# Substitutions in an antibody Fv modelled against an Opitutaceae Hpt domain-containing protein

Target, an Hpt domain-containing protein from Opitutaceae (possibly a single domain of it): MDTSPSNPPNLALAQLMDVVGPESTRDLVSTYLKEFDGLIRTMAGGDREAQHRATHALKSSSRHMGLLTLSGRLQALESRLLTPGGQITAQDLAAVTEEFNRASKPLRTFVHTGG

Starting Fv, with the heavy (H:) and light (L:) chains each numbered sequentially: VH: EVQLVESGGGLVQPDGSLRLSCAVSGYTSYIGDYSNWIRQTPGKGLEWVASVSLSGYREYNPSVKGRITISRDGSKNTFYLQMNSLRAEDTAVYYCAKSYGFLSLGAFDVWGQGTLVTVSS VL: DIQLTQSPSSLSASVGDRVTITCRASKSLNEVQKLFFNWYQQKPGRAPKLLIYAASNLQSGVPSRFSGSGSGTDFTLTISSLQPEDFATYYCQQRYRNLRTFGQGTKVEIK

Predicted structure:
């Protein structure tokens, strides 16, 4: 039976795996997947500083996970929060969540087949 | 501002045990953060000992695997180094350190001031 | 595993001198791997301090007289004009896979 590690699902994760190894990469991906819902809940809240921190964290993490479309959506929302009167709407959060659900499927496969 | 303070060092006999603690203040958790222990001796210089991720994934220098355990308590902003079966070569200054963010996965961004562990015969 | 060998082990220099410290990796680092190559400064009785990360980026608060460069197996820390507060020991460090490895250090002493 082949015991080789699972192939990374994108170039960003392949590069990360080359440096930090397969187990550390899997741990980082798993943590990202686990923390998404909490960060989205914070983005939906009324505390503007917390919204900005959560949006920034998710944008940065998504980029490192290789989810560049999602990271781009989050960058647009982060910019809007810096504009006076800018708001994150329920429609925005639904769009982010939908993109995450689509883009994260290869990440979930990567974490589960490795484990 | 992130600050780290080690405690628990001291004199211990060979084959003894010791638990080091690192209290972290001023810290906001970030995906990709690591908590680390590094030790230093005049003969061996700086040596990475162990790391633990935000999720609890642990990594060890092969030289200490099996005798040393890193752990964290997120509710107390504290992480630990449990050291068992201590040997003379474990005598060192032990530093705790934080790696902050994805680009710092390979670096040690903020360090404590160290705690001395002496294993005397 | 990657071993890091620094040279020289020590040097004596005067204030104002240009100082160069070399760190050689036992395996060639590609462009991604070098982003996990770092330098630290340690003064006597104090903890190490991150000086340069990702081979060439200055950590916040580090004077611009410090610079890092290199590729492949050879990496260099340069102090363009040595100051009294720069007398210290300097360490290179790399993460590869699970391991975080330090060079043996280079002590910079006053002449």
């Amino acid at each position: 039976m082949d015991t080789s590690p699972s192939n990374p699902p994108n170039l960003a994760l392949a590069q990360l795996m080359d440096v930090v190894g397969p187990e550390s990469t899997r741990d980082l991906v798993s943590t990202y997947l686990k923390e998404f819902d909490g960060l989205i809940r914070t983005m939906a809240g009324g505390d503007r500083e917390a919204q900005h921190r959560a949006t920034h964290a998710l944008k940065s993490s998504s980029r490192h996970m290789g989810l560049l479309t999602l990271s781009g959506r989050l960058q647009a929302l982060e910019s809007r929060l810096l504009t006076p009167g800018g708001q994150i709407t329920a429609q925005d959060l639904a769009a982010v969540t939908e993109e995450f659900n689509r883009a994260s499927k290869p990440l979930r496969t990567f974490v589960h087949t490795g484990g | 501002e992130v600050q780290l303070v080690e405690s628990g060092g001291g004199l211990v006999q060979p084959d003894g045990s010791l638990r080091l603690s690192c209290a972290v203040s001023g810290y906001t958790s970030y995906i990709g953060d690591y908590s680390n222990w590094i030790r230093q001796t005049p003969g061996k210089g700086l040596e990475w000992v162990a790391s633990v991720s935000l999720s609890g994934y642990r990594e060890y220098n092969p030289s200490v695997k099996g005798r040393i355990t890193i752990s964290r308590d997120g509710s107390k902003n504290t992480f630990y180094l449990q050291m068992n079966s201590l040997r003379a070569e474990d005598t060192a200054v032990y530093y705790c350190a934080k790696s902050y963010g994805f680009l710092s996965l390979g670096a040690f961004d903020v360090w404590g001031q160290g705690t001395l562990v002496t294993v005397s015969s | 595993d990657i071993q890091l060998t620094q040279s020289p082990s020590s040097l004596s220099a005067s204030v104002g001198d240009r100082v160069t410290i070399t760190c050689r990796a036992s395996k060639s680092l590609n462009e991604v791997q070098k982003l996990f190559f770092n330098w630290y400064q340690q003064k006597p009785g104090r903890a190490p301090k991150l000086l340069i990360y990702a081979a060439s980026n200055l950590q916040s608060g580090v004077p611009s007289r410090f610079s890092g460069s290199g590729s492949g197996t050879d990496f260099t820390l340069t102090i363009s004009s040595l100051q009294p507060e720069d007398f210290a020991t300097y360490y290179c460090q790399q993460r590869y896979r699970n391991l975080r490895t330090f060079g043996q250090g280079t002590k910079v002493e006053i002449k």

All structures and effects on binding reported here were predicted by computation, and none was measured.

## CDR-H2 and the light-chain loops

In round 1, H:Y57S had a negative predicted effect. H:Tyr57, in CDR-H2, had rested against Glu23 and Asp27 on a helix of the target (residues without a chain prefix are the target's throughout). Serine keeps a hydroxyl group but lacks the ring, and probably could not cover the same surface. The variant could not be placed reliably on the target, so its own contacts were unknown, and the starting design remained the parent sequence.

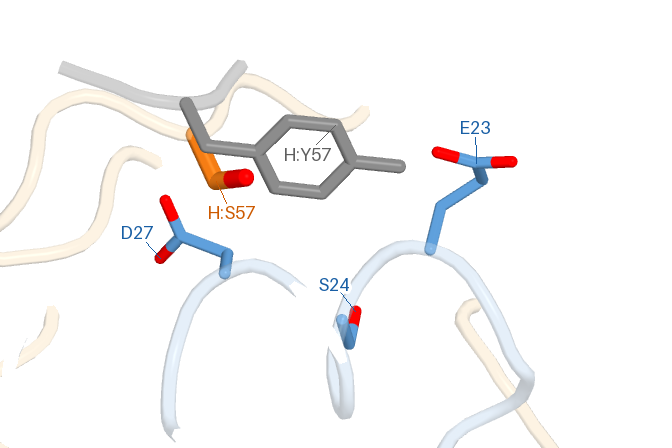
H:Y57S beside target Glu23, Ser24 and Asp27, overlaid on the parent pose, with the old side chain in gray, the new one in orange and target residues in blue. The close-ups each come from a single predicted structure, whose polar contacts are dashed; only those that persist from model to model count as bonds in the text.

Round 2 combined H:L54P + L:R95I, and the variant ranked lower than the parent sequence. H:Leu54 of CDR-H2 had packed against Thr31, while L:Arg95 of CDR-L3 had lain against Val20 and formed a hydrogen bond with Ser24. Isoleucine cannot make that side-chain bond, and proline restricts the backbone of a loop. Either could have been costly, but no dependable model of the complex emerged to help distinguish them.

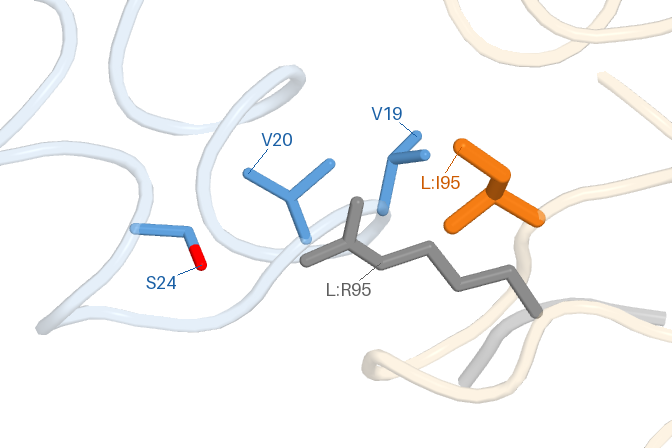
L:R95I with target Val19, Val20 and Ser24.

L:F36W, in round 3, gave a poorer predicted binder. The CDR-L1 residue L:Phe36 had sat on Val19 and Val20, a nonpolar patch well matched to a phenyl ring. Tryptophan is also aromatic, but it is larger and carries a polar NH group. The binding geometry of the variant was uncertain, although the result suggested that the patch was sensitive to ring size or shape.

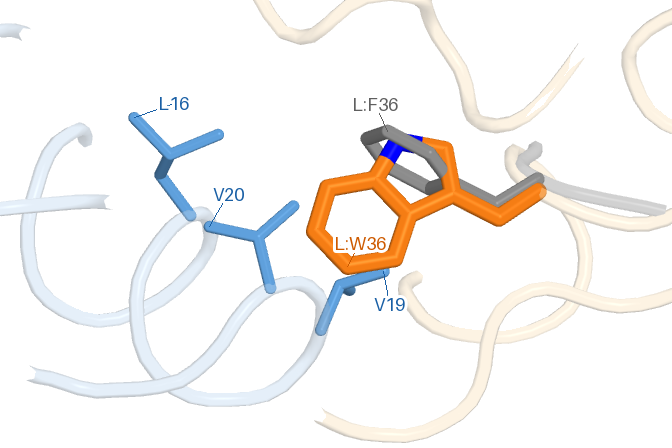
L:F36W overlaid on the parent pose, with target Leu16, Val19 and Val20.

The predicted effect of L:Y96W + L:R97F in round 4 was negative. In CDR-L3, L:Tyr96 had only grazed Val19, and L:Arg97 had made a backbone-to-backbone hydrogen bond with the same residue. Such a bond does not require arginine, but it does require the loop to hold its shape, which adjacent bulky rings may have disturbed. The pair also removed a positive charge near Asp18. The complex was too poorly defined to test either explanation.

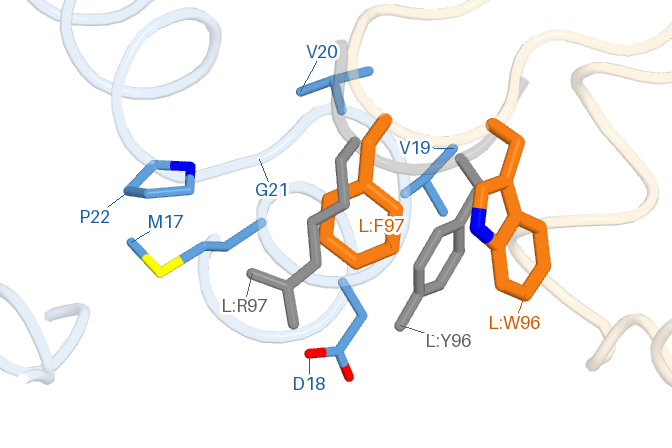
L:Y96W + L:R97F beside the target segment from Met17 to Pro22.

## Nonpolar contacts and their surroundings

Round 5 tested H:F102R + L:F36W, which ranked far lower than the parent sequence and gave no trustworthy pose. H:Phe102 of CDR-H3 had packed among Leu28, Ser61, His64 and Met65, and L:Phe36 against Val19 and Val20. Because L:F36W alone had produced a smaller decline, the arginine probably added a penalty of its own. A charged group would be expensive to bury against leucine and methionine.

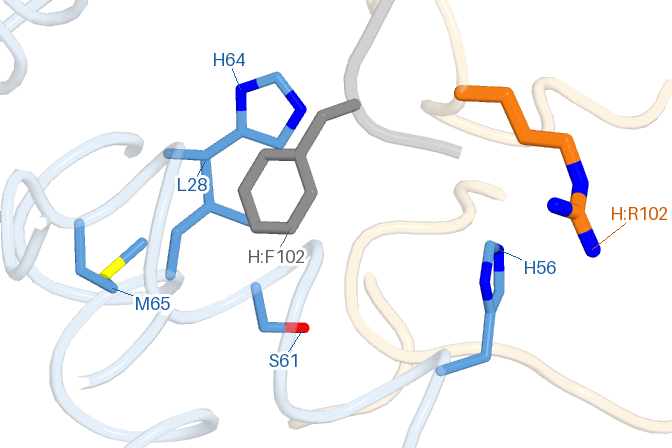
H:F102R overlaid on the parent pose, with target Leu28, His56, Ser61, His64 and Met65.

With H:Y30F in round 6, the ranking was essentially unchanged. Tyrosine and phenylalanine at this CDR-H1 position both packed against Ala57. The ring was apparently sufficient for that contact, and the hydroxyl group seemed to contribute little. The substitution was not retained.

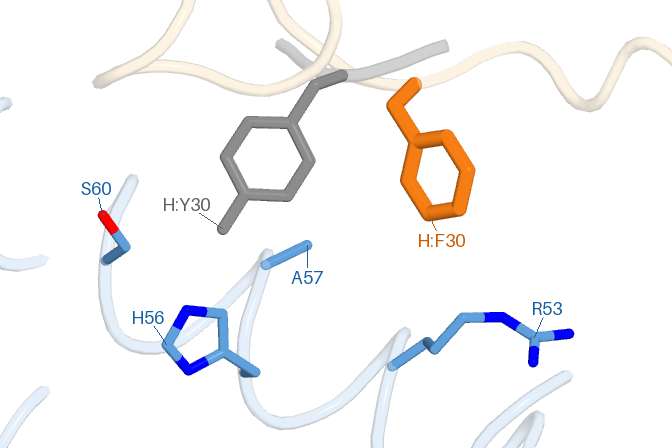
H:Y30F with target Arg53, His56, Ala57 and Ser60.

L:V32D + L:N98E yielded a much poorer predicted binder in round 7. L:Val32 of CDR-L1 had contacted Gln15 and Val19, whereas L:Asn98 of CDR-L3 had lain at the margin of Val20 and Ser24. The pair replaced a nonpolar contact and added negative charge facing a region that already carried Asp18 and Glu23. Both lost packing and repulsion were plausible, but the pose was unresolved and neither substitution was tested alone.

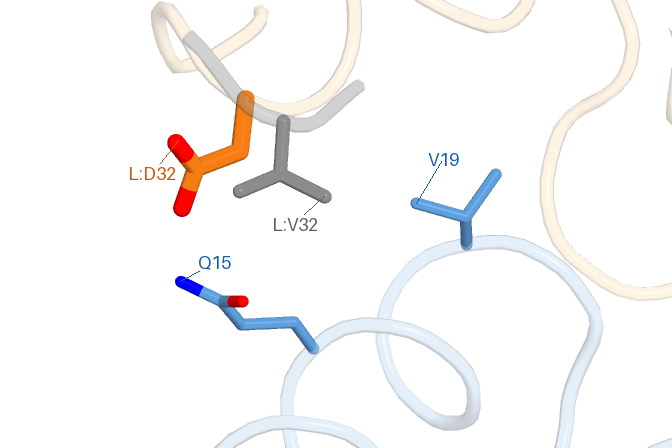
L:V32D overlaid on the parent pose, with target Gln15 and Val19.

In round 8, H:Y57K + L:F36L ranked lower, again without a reliable placement. Lysine might in principle complement Glu23 and Asp27, but it lacks the flat face that H:Tyr57 had presented to them. Leucine kept L:36 nonpolar while offering Val19 and Val20 a smaller surface than phenylalanine. The individual effects could not be separated, although the result agreed with rounds 1 and 3 in favoring the original rings.

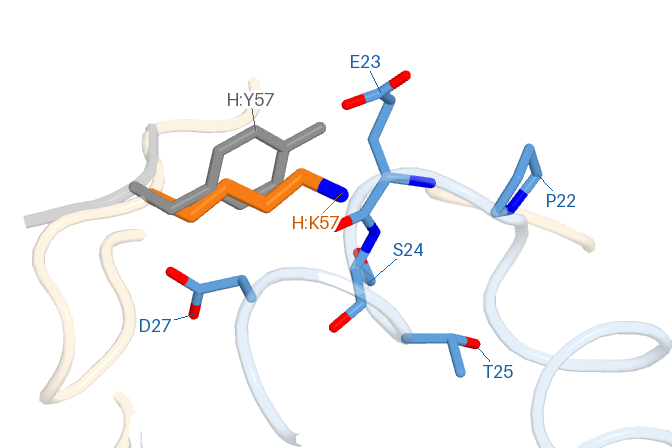
H:Y57K overlaid on the parent pose, with target residues including Glu23, Ser24 and Asp27.

Round 9 introduced L:R95F alone, and the predicted effect was negative. Arginine had served Val20 through packing and Ser24 through a hydrogen bond. Phenylalanine could supply only the first kind of interaction, as was true of isoleucine in round 2. Although the new contacts could not be established, both results were consistent with a need for a long side chain ending in a hydrogen-bond donor.

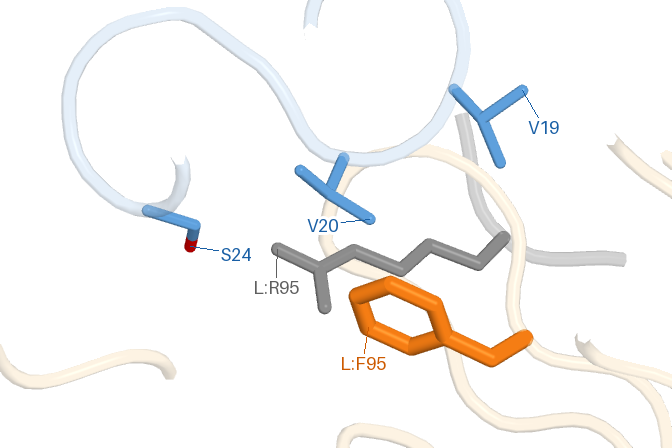
L:R95F with target Val19, Val20 and Ser24.

## CDR-H3 and the edges of the interface

H:G101P + L:Q33R ranked higher in round 10 and became the parent sequence. H:Gly101 of CDR-H3 had made no persistent contact, whereas proline packed against Leu28. In CDR-L1, L:Gln33 had merely brushed Asp18 and Val19, and arginine now packed on Val19.

Neighboring residues also adjusted. H:Leu105 moved from Leu28 to His64, L:Tyr96 settled onto Val19, and L:Arg97 gained a hydrogen bond to the backbone of Asp18. Proline may have stiffened CDR-H3 while adding nonpolar surface, and arginine may have suited a valine flanked by an acidic residue. The gain could be assigned only to the pair.

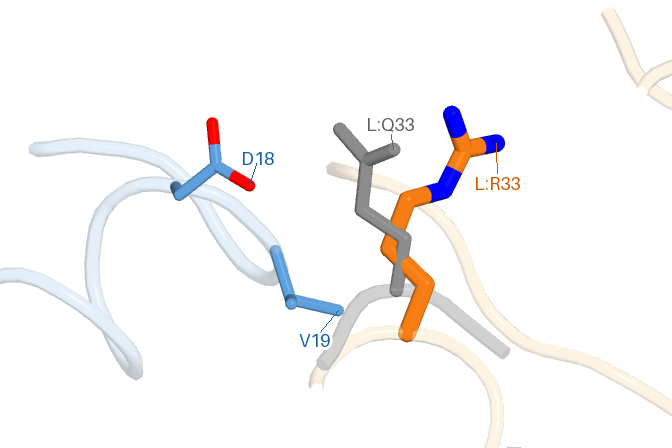
L:Q33R with target Asp18 and Val19.

Round 11 made the single substitution L:N98S, which gave a better predicted binder and was carried forward. In this background, neither asparagine nor serine held a lasting contact with the target, so the contacts did not explain the improvement. An indirect effect of the smaller side chain on CDR-L3 was possible.

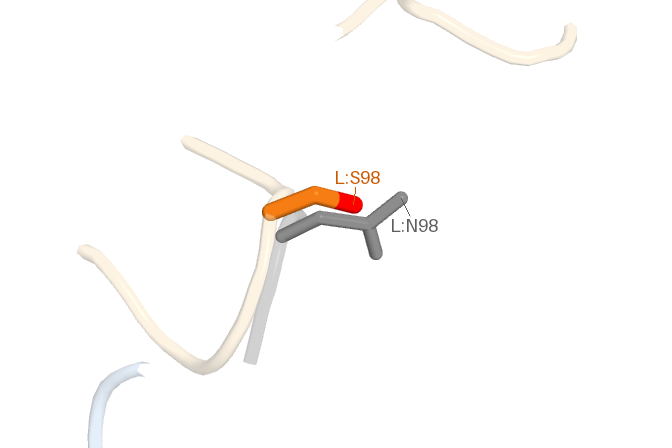
L:N98S, with no target residue near enough to be drawn.

The predicted effect of H:F102T in round 12 was negative. Phenylalanine had packed against Leu28, Ser61 and Met65, with backbone hydrogen bonding to Ser60 and His64. Threonine lost these interactions and contacted Ala57 instead. CDR-H1 was rearranged on the target as well, with H:Tyr30 gaining Glu35 and Leu39, and H:Ile31 exchanging Leu39 for Lys34. Taken with round 5, this suggested that H:102 needed a large nonpolar side chain and that the new peripheral contacts could not make up for its loss.

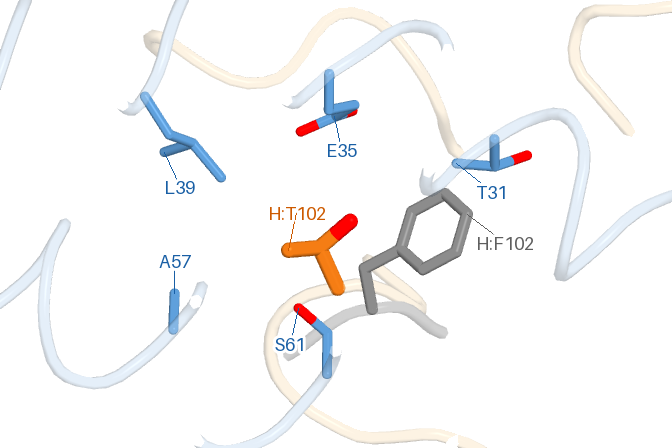
H:F102T, with the parent binder overlaid on the new pose and target Thr31, Glu35, Leu39, Ala57 and Ser61 drawn.

H:Y27W ranked lower in round 13. The CDR-H1 tyrosine had scarcely reached Arg53, whereas tryptophan packed against it. An indole ring can pair favorably with arginine, so the contacts did not account for the decline. An additional contact at the edge of the interface was evidently no guarantee of stronger predicted binding.

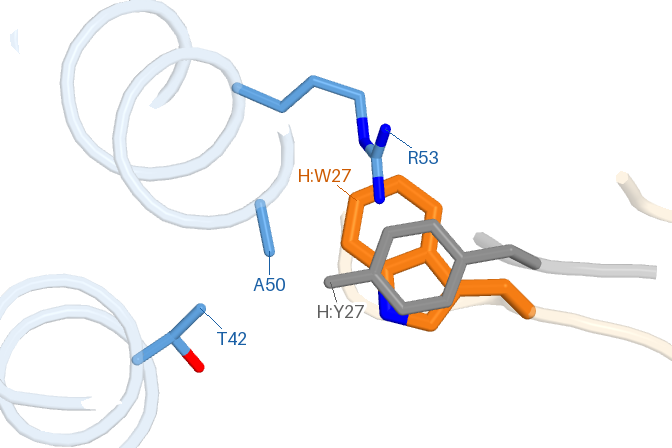
H:Y27W with target Thr42, Ala50 and Arg53.

In round 14, L:Y96F had a neutral predicted effect and was not kept. Both side chains packed against Val19. As at H:30, the contact appeared to rest on the ring, with little role for the hydroxyl group.

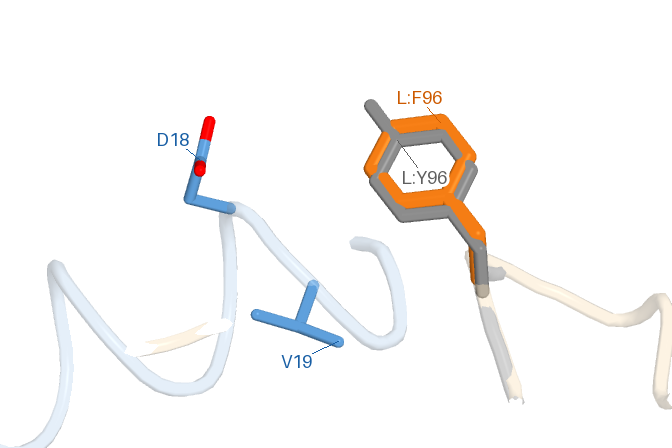
L:Y96F with target Asp18 and Val19.

## The heavy chain along the Ser24 to Thr31 helix

Round 15 paired H:Y34R + H:L103P, producing a better predicted binder that became the parent sequence. H:Tyr34 of CDR-H1 had been only loosely associated with Ser24, Asp27 and Leu28. Arginine formed a hydrogen bond with Ser24 and a salt bridge with Asp27, matching both the polarity and the charge of this helix face. In CDR-H3, H:Leu103 had skimmed His56 and Ser60, and proline made no sustained contact.

The Fv also shifted on the target. Thr31 gained a hydrogen bond with the backbone of H:Gly32 and packing from H:Pro101 and H:Phe102. Meanwhile, H:Ile31 left Glu35 and Leu39, and H:Ser53 lost its hydrogen bond to Asp27. The salt bridge was an attractive explanation for the gain, but proline could have contributed by shaping the loop, and the two substitutions were not examined separately.

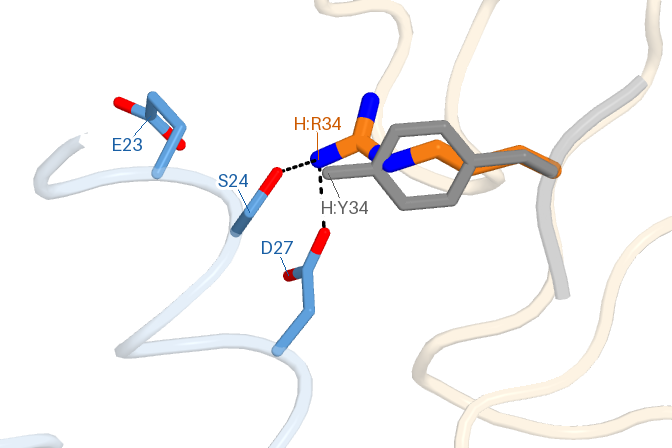
H:Y34R, with the parent binder overlaid on the new pose and target Glu23, Ser24 and Asp27 drawn.

H:A107G left the ranking about level in round 16. Neither residue at this CDR-H3 position engaged the target consistently, so removing the methyl group altered no direct interaction. Alanine stayed in the parent sequence.

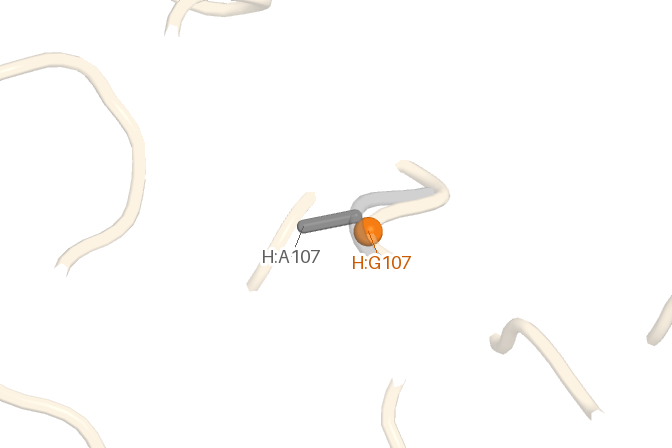
H:A107G, with no target residue within drawing range.

In round 17, H:G106F had a positive predicted effect and was retained. Glycine at this CDR-H3 position had provided no stable contact, whereas phenylalanine packed against Ser24 and Leu28. The ring probably filled unused space beside the helix, adding nonpolar cover to the leucine that H:Phe102 already touched.

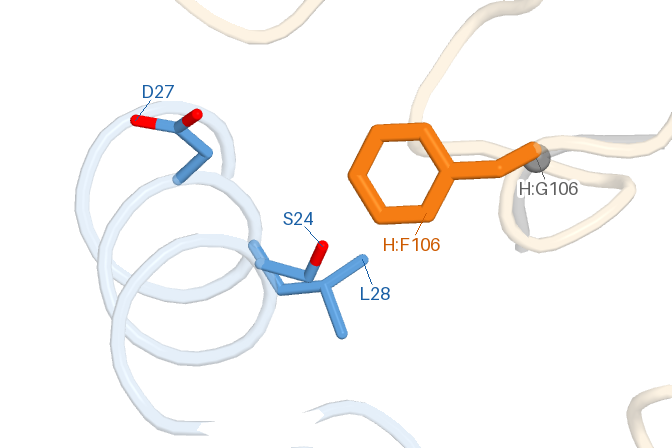
H:G106F with target Ser24, Asp27 and Leu28.

## The interface as a whole

The best design came from round 17 and carried H:Y34R + H:G101P + H:L103P + H:G106F + L:Q33R + L:N98S. It ranked far higher than the starting Fv, and its modelled interface was well defined.

Sequence of this design: VH: EVQLVESGGGLVQPDGSLRLSCAVSGYTSYIGDRSNWIRQTPGKGLEWVASVSLSGYREYNPSVKGRITISRDGSKNTFYLQMNSLRAEDTAVYYCAKSYPFPSLFAFDVWGQGTLVTVSS VL: DIQLTQSPSSLSASVGDRVTITCRASKSLNEVRKLFFNWYQQKPGRAPKLLIYAASNLQSGVPSRFSGSGSGTDFTLTISSLQPEDFATYYCQQRYRSLRTFGQGTKVEIK

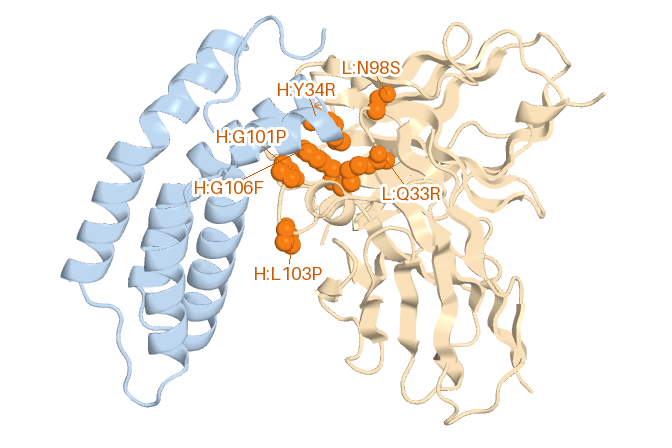
The complete final complex, with the target in pale blue, the Fv in pale orange and side chains that differ from the start as orange spheres.

The predictions favored large nonpolar side chains from CDR-H3 on the surface around Leu28. H:Phe102 lay against Leu28, Thr31, Tyr32, Ser61 and Met65, with H:Phe106 beside it on Ser24 and Leu28. H:Pro101 and H:Ile31 covered Thr31, while H:Leu105 and L:Leu35 met His64. A second nonpolar patch, formed by Leu16, Val19 and Val20, was covered by L:Val32 and L:Phe36. L:Arg33 and the ring at L:96, where tyrosine and phenylalanine served about equally, added packing on Val19.

At the polar and acidic residues bordering these patches, the favored designs used arginine. H:Arg34 engaged Ser24 and Asp27, L:Arg95 bonded to Ser24 and the Val20 backbone, and L:Arg97 formed a salt bridge with Asp18 while its backbone paired with Val19. Positive charge was not a general solution, however, and tyrosine remained the preferred residue at H:57, against Glu23. Serine was preferred to asparagine at L:98 without an evident contact.

The predictions argued against a small or charged residue at H:102, serine at H:57, a purely nonpolar residue at L:95, and tryptophan at L:36 or H:27. On the weaker evidence of paired substitutions, they also disfavored acidic residues at L:32 and L:98, and bulkier rings at L:96 and L:97. Overall, they favored keeping the established aromatic contacts, filling vacant space near Leu28, and placing arginine where it could reach a specific polar partner.